# Variants of a minibinder against GrlR

The target is GrlR from Bradyrhizobium, annotated as a negative regulator of type III secretion. Every structure and every effect on binding described here is a computational prediction, not a measurement.

Target sequence: MKNGLYSIHIHMLDGVKGRDSGVLVLRDGVLLGGGPYFWSHGSYSVGNGTWKGELATNQHSPFADPLVRPLFAGAEATSGFSGTFSGDDAEVFGTVLVAGHRSLGFRATLKWLAEI

Starting design, 94 residues: PKELLERLLRMAEEGELDEGVFDELAELSNEEFIEFMKELLKEAKKRGLEEYFWNLAYFVKIYFKIKVNYENEEKREKAKEKLELIEKFIKENQ

This is the structural model for those sequences.
């Protein structure tokens, strides 16, 4: 898994679309990234064609529509993920812990965009 | 078998992931696994949950991709077999 800027495309298991694209910087086990409303920071480790990690996600901007409820009730959310990588591509599945202690499933694909 | 099917459909519909179900799928024989996935897809279509089924099938694929790198050679070979089966299933039925 090489260092760099990556695109990410996220699908929640229930089909709810809230964070379906964004960017990440991956460098030496450090993860930083985000999209229009949320940002994430965390860590990852690399195995033989696999990678896994954890991250925390917070809202950095209010939604444009004030009637839209904040995800996670505006609180920090934590996620764990596991996946594979090959060349410029990576894929993961994971869970995000939300209010009421439910672990919502997600999957994502990543593509290397640039050296950092 | 029927209880597992209902659990997986509920997981797909509700978005909640219980990772223990992947271990249960891994314990099935290859023939049992494929027949189960066929039945799950059939039931998902019947209930209007096909989109959620394909998301779940993607999770199953990633789970076995990870298991292929397991250090135990016997478990790696079994995982490789299931990975090939789920990849073929997705290609042929999606």
């Amino acid at each position: 898994m090489k260092n760099g800027l990556y695109s990410i495309h996220i699908h929640m298991l229930d089909g709810v679309k809230g964070r379906d694209s964004g960017v990440l910087v991956l460098r030496d086990g450090v993860l930083l990234g985000g999209g229009p409303y949320f940002w994430s920071h965390g860590s990852y480790s690399v195995g033989n064609g696999t990678w896994k990690g954890e991250l925390a996600t917070n809202q950095h901007s209010p939604f444009a529509d004030p009637l839209v409820r904040p995800l996670f009730a505006g609180a920090e959310a934590t996620s764990g993920f596991s996946g594979t990588f090959s060349g410029d591509d990576a894929e993961v599945f994971g869970t995000v812990l939300v209010a009421g202690h439910r672990s919502l499933g997600f999957r994502a694909t990543l593509k290397w965009l640039a050296e950092i | 078998p029927k209880e597992l099917l209902e659990r997986l459909l509920r997981m797909a519909e509700e978005g909640e992931l219980d990772e223990g179900v992947f271990d249960e799928l891994a314990e099935l024989s290859n023939e049992e696994f494929i027949e189960f996935m066929k039945e799950l897809l059939k039931e998902a279509k019947k209930r209007g949950l096909e989109e959620y089924f394909w998301n779940l099938a993607y999770f199953v694929k990633i789970y076995f991709k990870i298991k292929v790198n397991y250090e135990n050679e016997e478990k790696r070979e079994k995982a490789k077999e299931k990975l090939e089966l789920i990849e073929k299933f997705i290609k042929e039925n999606q």

The binder lays its fourth helix across the target's β-strands. Along that helix, F59 and I62 cover target F93 and its neighbours, K61 and K65 form salt bridges with target E91, and I66 reaches target S82 and G83. In the loop after the binder's first helix, G15 and L17 make backbone-to-backbone hydrogen bonds with target G105 and S103, respectively.

Each variant is built from and compared with the reference, the best design so far. Residues belong to the binder unless marked as the target's.

## 1. A12I and F59Y

A12, in helix 1, only grazes target L13 and D14, while F59 rests against target L13, F93, G105, F106 and R107. The binder bearing both replacements is predicted to underperform the starting design, which remains the reference. No reliable pose emerges. Added bulk at 12 or a partly buried hydroxyl at 59 could be responsible.

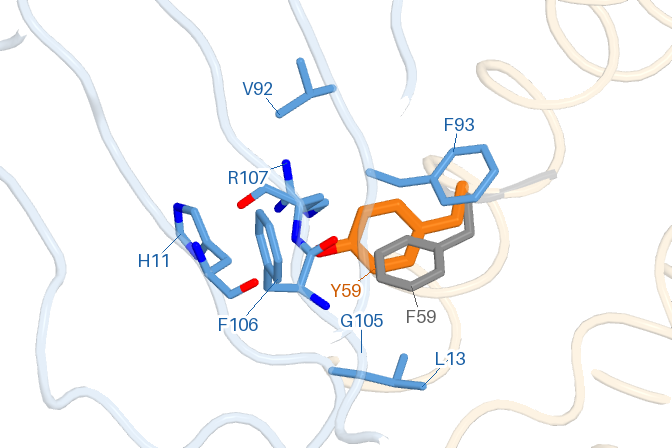
F59Y overlaid on the reference pose, with the old side chain gray, the new one orange and target residues, including L13, F93 and R107, blue. Only one of the repeated predictions is pictured each time, with dashes for its possible hydrogen bonds; the text counts only contacts that most of the models share.

## 2. Y52P and Y58K

In helix 4, Y52 touches target D14 and G15 and hydrogen-bonds to the former's backbone; Y58 leans on target R107. Relative to the reference, the pair makes the computed interaction weaker and is dropped. The binder's placement is uncertain. Both rings are gone and lysine may repel the target arginine, but this variant cannot separate the effects.

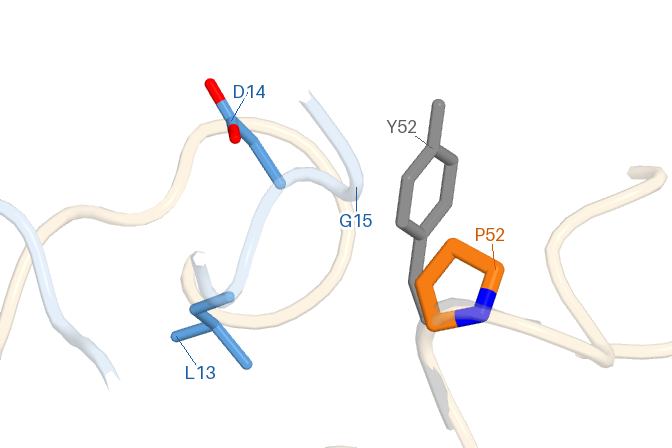
Y52P overlaid on the reference pose beside target L13, D14 and G15.

## 3. F59M and V68I

F59 occupies the patch around target L13 and F93, while V68, further along helix 4, has no lasting target contact. According to the prediction, this variant binds far better than the reference, and both replacements carry forward.

M59 keeps target L13, F93, F106 and R107 but leaves target G105, and E51 now touches target G15. Flexible, nonpolar methionine may fit this patch better than a rigid ring. I68 makes no persistent contact, though it could contribute by stabilizing the helix.

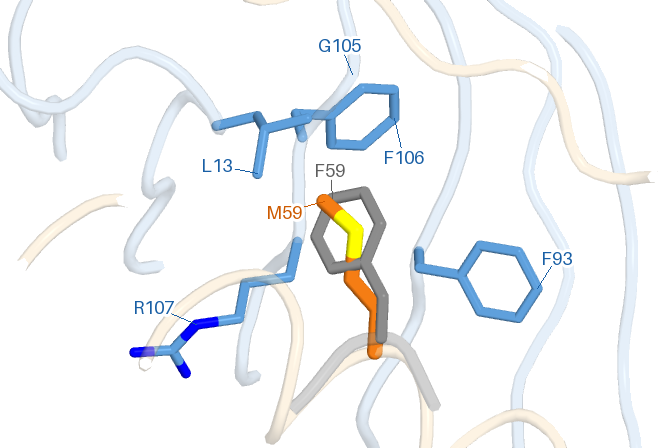
F59M among target L13, F93, F106 and R107.

## 4. M59S and N69F

M59 sits between target L13 and F93, and N69, at the end of helix 4, touches target T50. The binder bearing M59S and N69F falls far below the reference in predicted binding, with no dependable pose. Small, polar serine probably leaves the hydrophobic patch underfilled, although the bulky phenylalanine may also interfere.

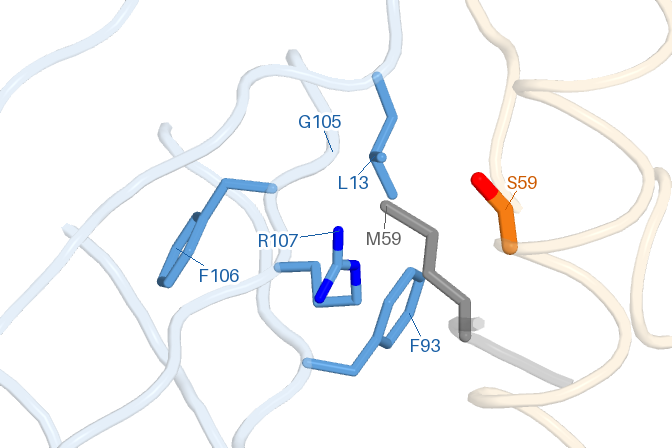
M59S among target L13, F93, F106 and R107.

## 5. I66S

I66, in helix 4, lies against target S82 and G83. Relative to the reference, I66S makes the modelled interaction much weaker, and the binder cannot be placed with confidence. Glycine leaves an open spot on a strand's surface, which isoleucine can plausibly fill and serine cannot.

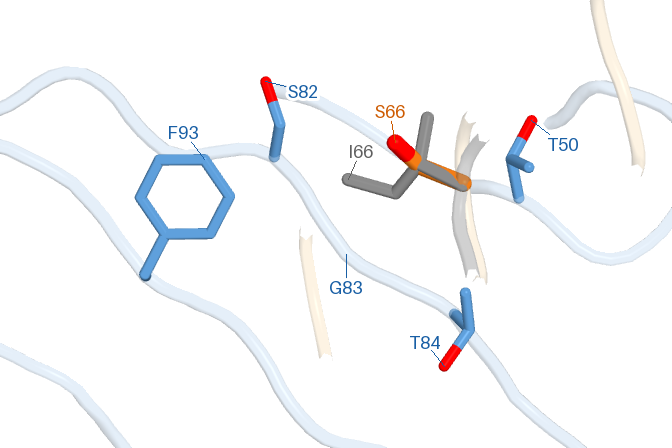
I66S overlaid on the reference pose near target T50, S82 and G83.

## 6. N55T

N55, in helix 4, touches target L13 and hydrogen-bonds to target R107 and the backbone of target M12. According to the prediction, the N55T variant binds worse than the reference. T55 still meets target L13, but both hydrogen bonds disappear, as does the contact of E51 with target G15. Threonine likely lacks the reach of asparagine's amide, which can donate and accept bonds through separate atoms.

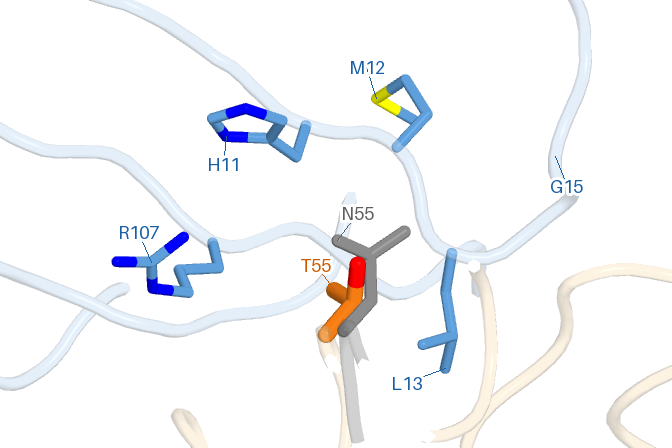
N55T beside target M12, L13 and R107.

## 7. I66T

Threonine preserves the β-branching of I66, which covers target S82 and G83. The binder bearing I66T is predicted to underperform the reference by a wide margin. Its pose is unresolved. Taken with serine, this suggests that branching is insufficient and the site needs a larger, nonpolar side chain.

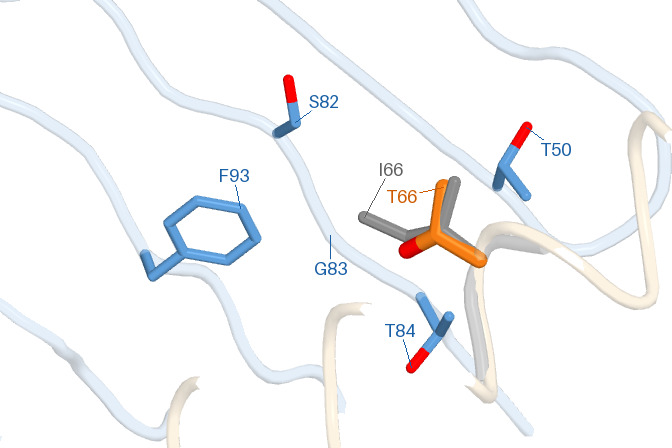
I66T overlaid on the reference pose near target S82, G83 and F93.

## 8. F22Y

F22 reaches from helix 2 to target F93. Relative to the reference, F22Y makes the predicted interaction far weaker and leaves no trustworthy pose. The only addition is a hydroxyl, so the ring probably lies in a tight or nonpolar space where that group finds no partner.

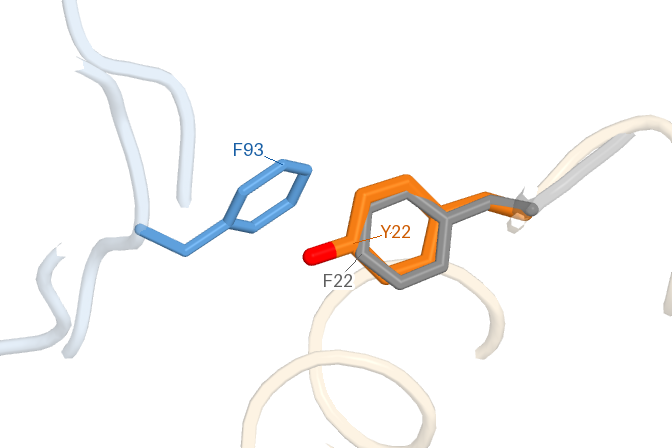
F22Y overlaid on the reference pose next to target F93.

## 9. Y52E

In the current reference, Y52 rests on target L13. The Y52E variant is computed to bind far worse than the reference, and its contacts cannot be assigned reliably. Glutamate would put a negative charge beside a hydrophobic residue and near target D14, a likely mismatch with both.

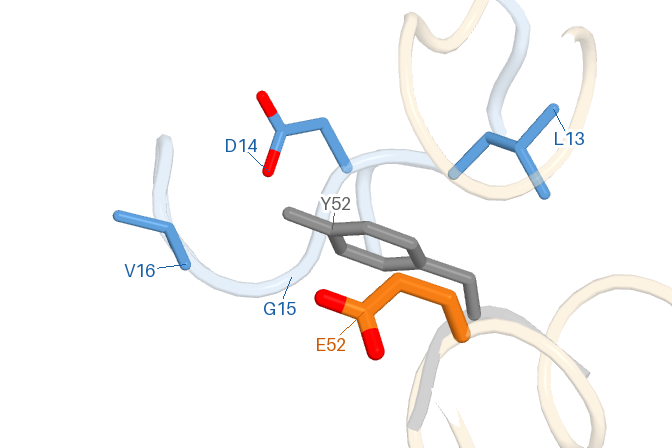
Y52E overlaid on the reference pose beside target L13, D14 and G15.

## 10. Y63D

Y63, in helix 4, is another residue touching target F93. The binder bearing Y63D is expected to perform far below the reference. No clear binding arrangement results. Short, charged aspartate presumably removes cover from the target ring, and it is also a poor fit for the middle of a helix.

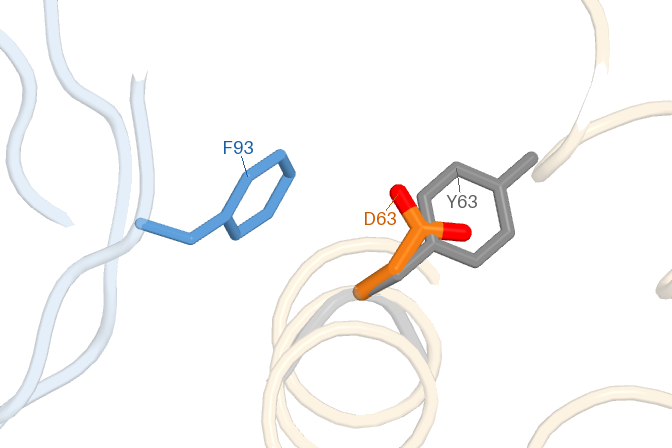
Y63D overlaid on the reference pose next to target F93.

## 11. Y70D

Y70 lies in the loop after helix 4 and has no consistent contact with the target. Relative to the reference, Y70D makes the predicted interaction stronger, so it joins F59M and V68I.

D70 has no lasting contact either, but E16 now touches target S103 and I66 reaches target T50. The effect appears indirect, perhaps through the conformation of the helix end; the contacts do not establish a cause.

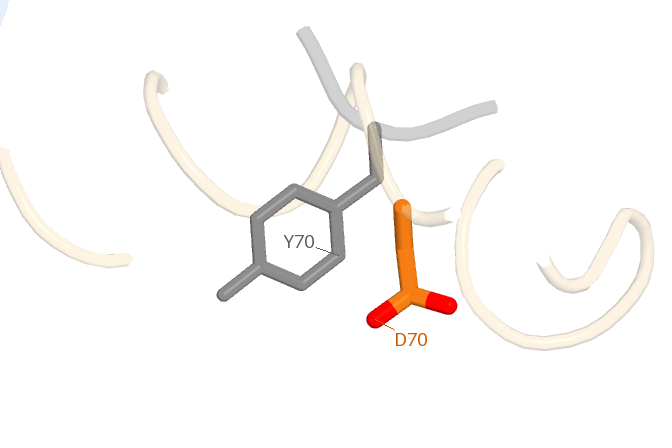
Y70D, with no target residue close enough to be drawn.

## 12. Y52R and N55Y

Both original residues touch target L13, and N55 also hydrogen-bonds to target R107. According to the prediction, the double variant binds far worse than the reference.

R52 meets target L13 and D14, bonding to the latter's backbone, and Y55 spreads over target H11, M12 and L13. L56 also reaches target L13. However, the bond to target R107 is gone, as is a salt bridge between E14 and target R102. These polar losses may outweigh the added packing, though neither replacement is isolated.

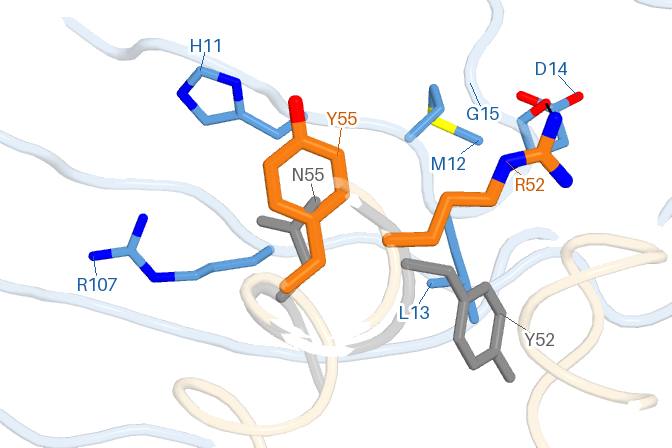
Y52R and N55Y near target H11, L13, D14 and R107.

## 13. L17Y

Loop residue L17 lies against target T95 and G105 while its backbone bonds to target S103. The binder bearing L17Y greatly underperforms the reference in the prediction.

Y17 touches target L13, T95, L104 and G105, and E19 gains a hydrogen bond to target T95. Yet the loop's backbone bonds to target S103 and G105 vanish, along with the salt bridges from E14 and E16 to target R102. The larger ring seems to pry the loop off the strand.

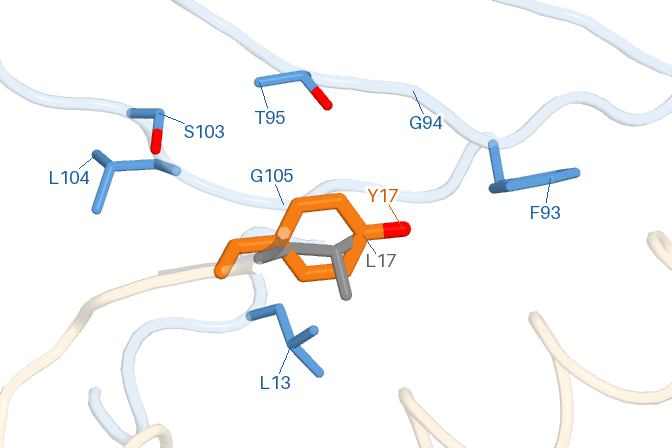
L17Y among target T95, S103, L104 and G105.

## 14. G15L and N69H

G15 pairs with the backbone of target G105, and N69 in this reference bonds to the backbone of target N48. Relative to the reference, these replacements make the computed interaction weaker.

L15 touches target D14 but loses its backbone bond, whereas H69 keeps its bond and adds target T50. E19 gains hydrogen bonds to target T95, and K65 settles against target E91. Meanwhile E14, E16 and L17 lose interactions with target R102, S103 and T95, respectively. The losses cluster around position 15, suggesting a displaced loop without clearing N69H.

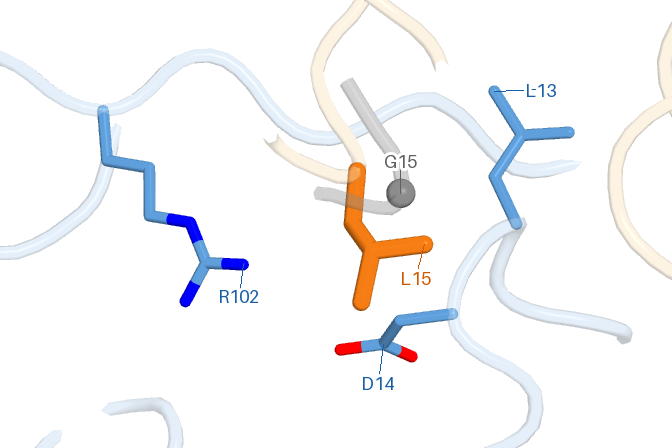
G15L near target L13, D14 and R102.

## 15. G15I and F22V

G15 links the loop to target G105, and F22 contacts target F93. The prediction has this variant binding far worse than the reference, without a settled pose. Branched isoleucine may strain the loop, and valine may be too short to reach the target ring. Either could account for the decline.

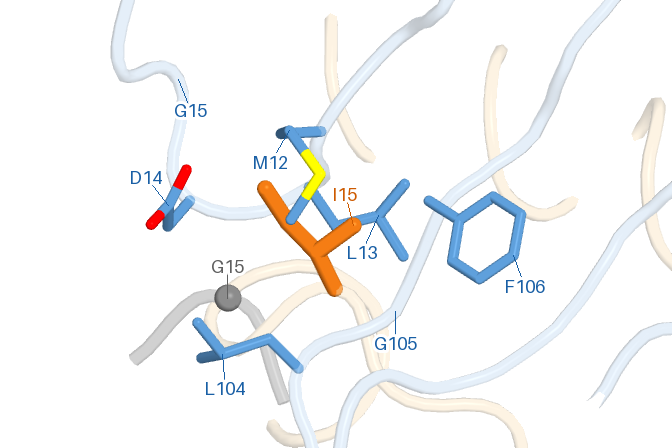
G15I overlaid on the reference pose near target L13, D14 and G105.

## 16. E19P and Y63F

E19, in helix 2, touches target F93 and T95; Y63 also meets target F93. The binder bearing E19P and Y63F is predicted to underperform the reference. F63 retains target F93, but P19 keeps only target T95. E16 leaves target S103, and M59 leaves target F106. A small shift in seating is plausible, caused by the proline, the missing hydroxyl or both.

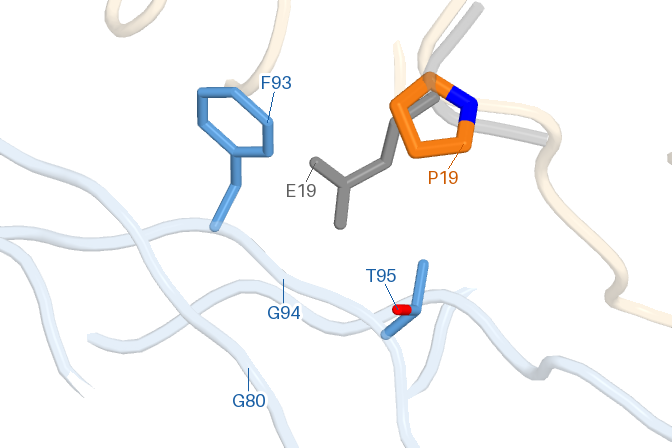
E19P beside target F93, G94 and T95.

## 17. Y52P

Y52, early in helix 4, rests on target L13, and this time proline comes alone. Relative to the reference, Y52P makes the modelled interaction stronger and is kept.

P52 touches target D14, and L56 now meets target L13, although E14 loses its salt bridge with target R102 and E16 its contact with target S103. Proline is often tolerated near a helix's start, and its compact ring may let this helix sit closer. The result casts suspicion on Y58K in variant 2, though the surrounding sequence has since changed.

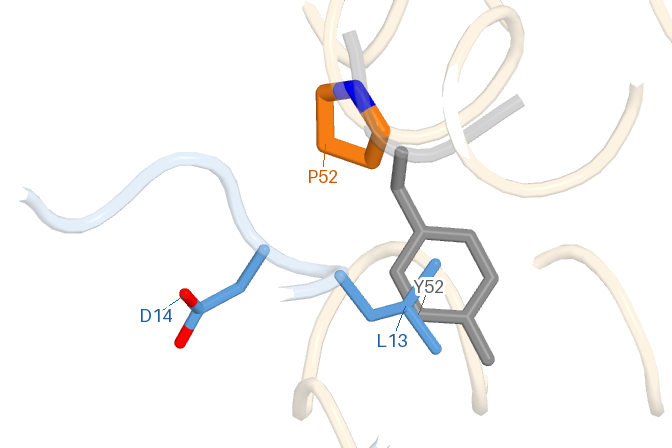
Y52P beside target L13 and D14.

## 18. G15Q

G15 still makes its backbone hydrogen bond to target G105. According to the prediction, the G15Q variant binds far worse than the reference. Q15 preserves that bond and touches target D14, while N55 loses a bond to the backbone of target L13. These modest changes do not fully explain so large a drop, but a side chain here may crowd the target loop or strain the binder's own.

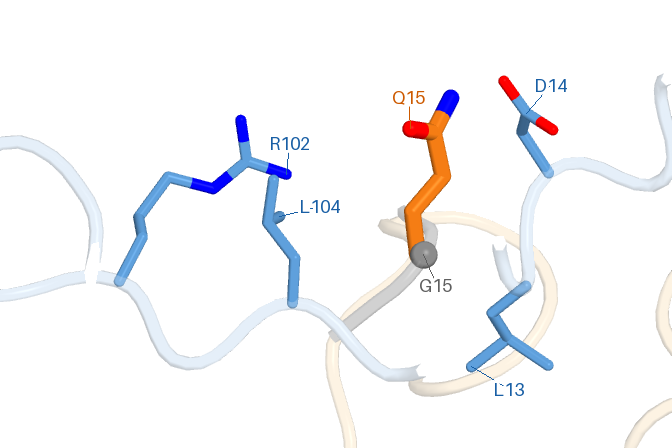
G15Q near target L13, D14, R102 and L104.

## The resulting design and the target's preferences

The best design is variant 17, carrying Y52P, F59M, V68I and Y70D. It is predicted to bind far better than the start, and its interface is modelled with confidence.

Final sequence: PKELLERLLRMAEEGELDEGVFDELAELSNEEFIEFMKELLKEAKKRGLEEPFWNLAYMVKIYFKIKINDENEEKREKAKEKLELIEKFIKENQ

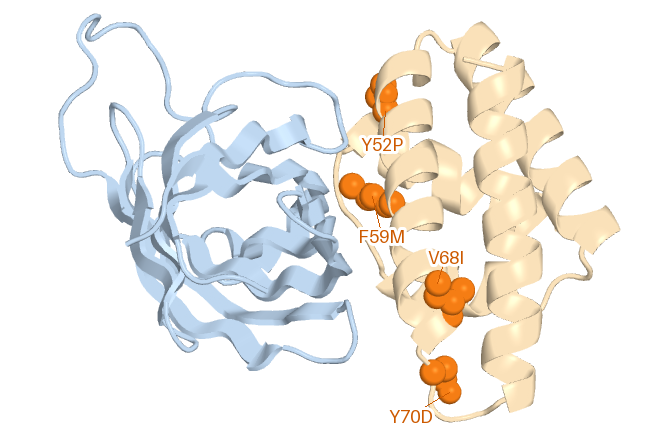
The whole final complex, with the target pale blue, the binder pale orange and side chains that differ from the start as orange spheres.

The predictions favor nonpolar cover over target L13 and F93, supplied by F22, L56, M59, I62 and Y63 and extended by I66 onto target S82 and G83. Methionine appears suitable at 59, although its benefit is never separated from V68I. Single replacements argue against an added hydroxyl at 22, aspartate at 63 and small polar residues at 66.

They also favor a binder loop paired by its backbone with target S103 and G105, with glycine at 15 and leucine rather than a bulky ring at 17. Around the core, the amide of N55 links the target's M12 and L13 backbone to target R107. E16, E51 and K65 offer complementary charges to target R102, K17 and E91, though these pairs are not tested directly.

Near the ends of helix 4, the predictions prefer compact proline at 52, where glutamate should be avoided, and aspartate over tyrosine at 70. They disfavor larger side chains that gain surface contact at the expense of the hydrogen bonds made by the loop and N55.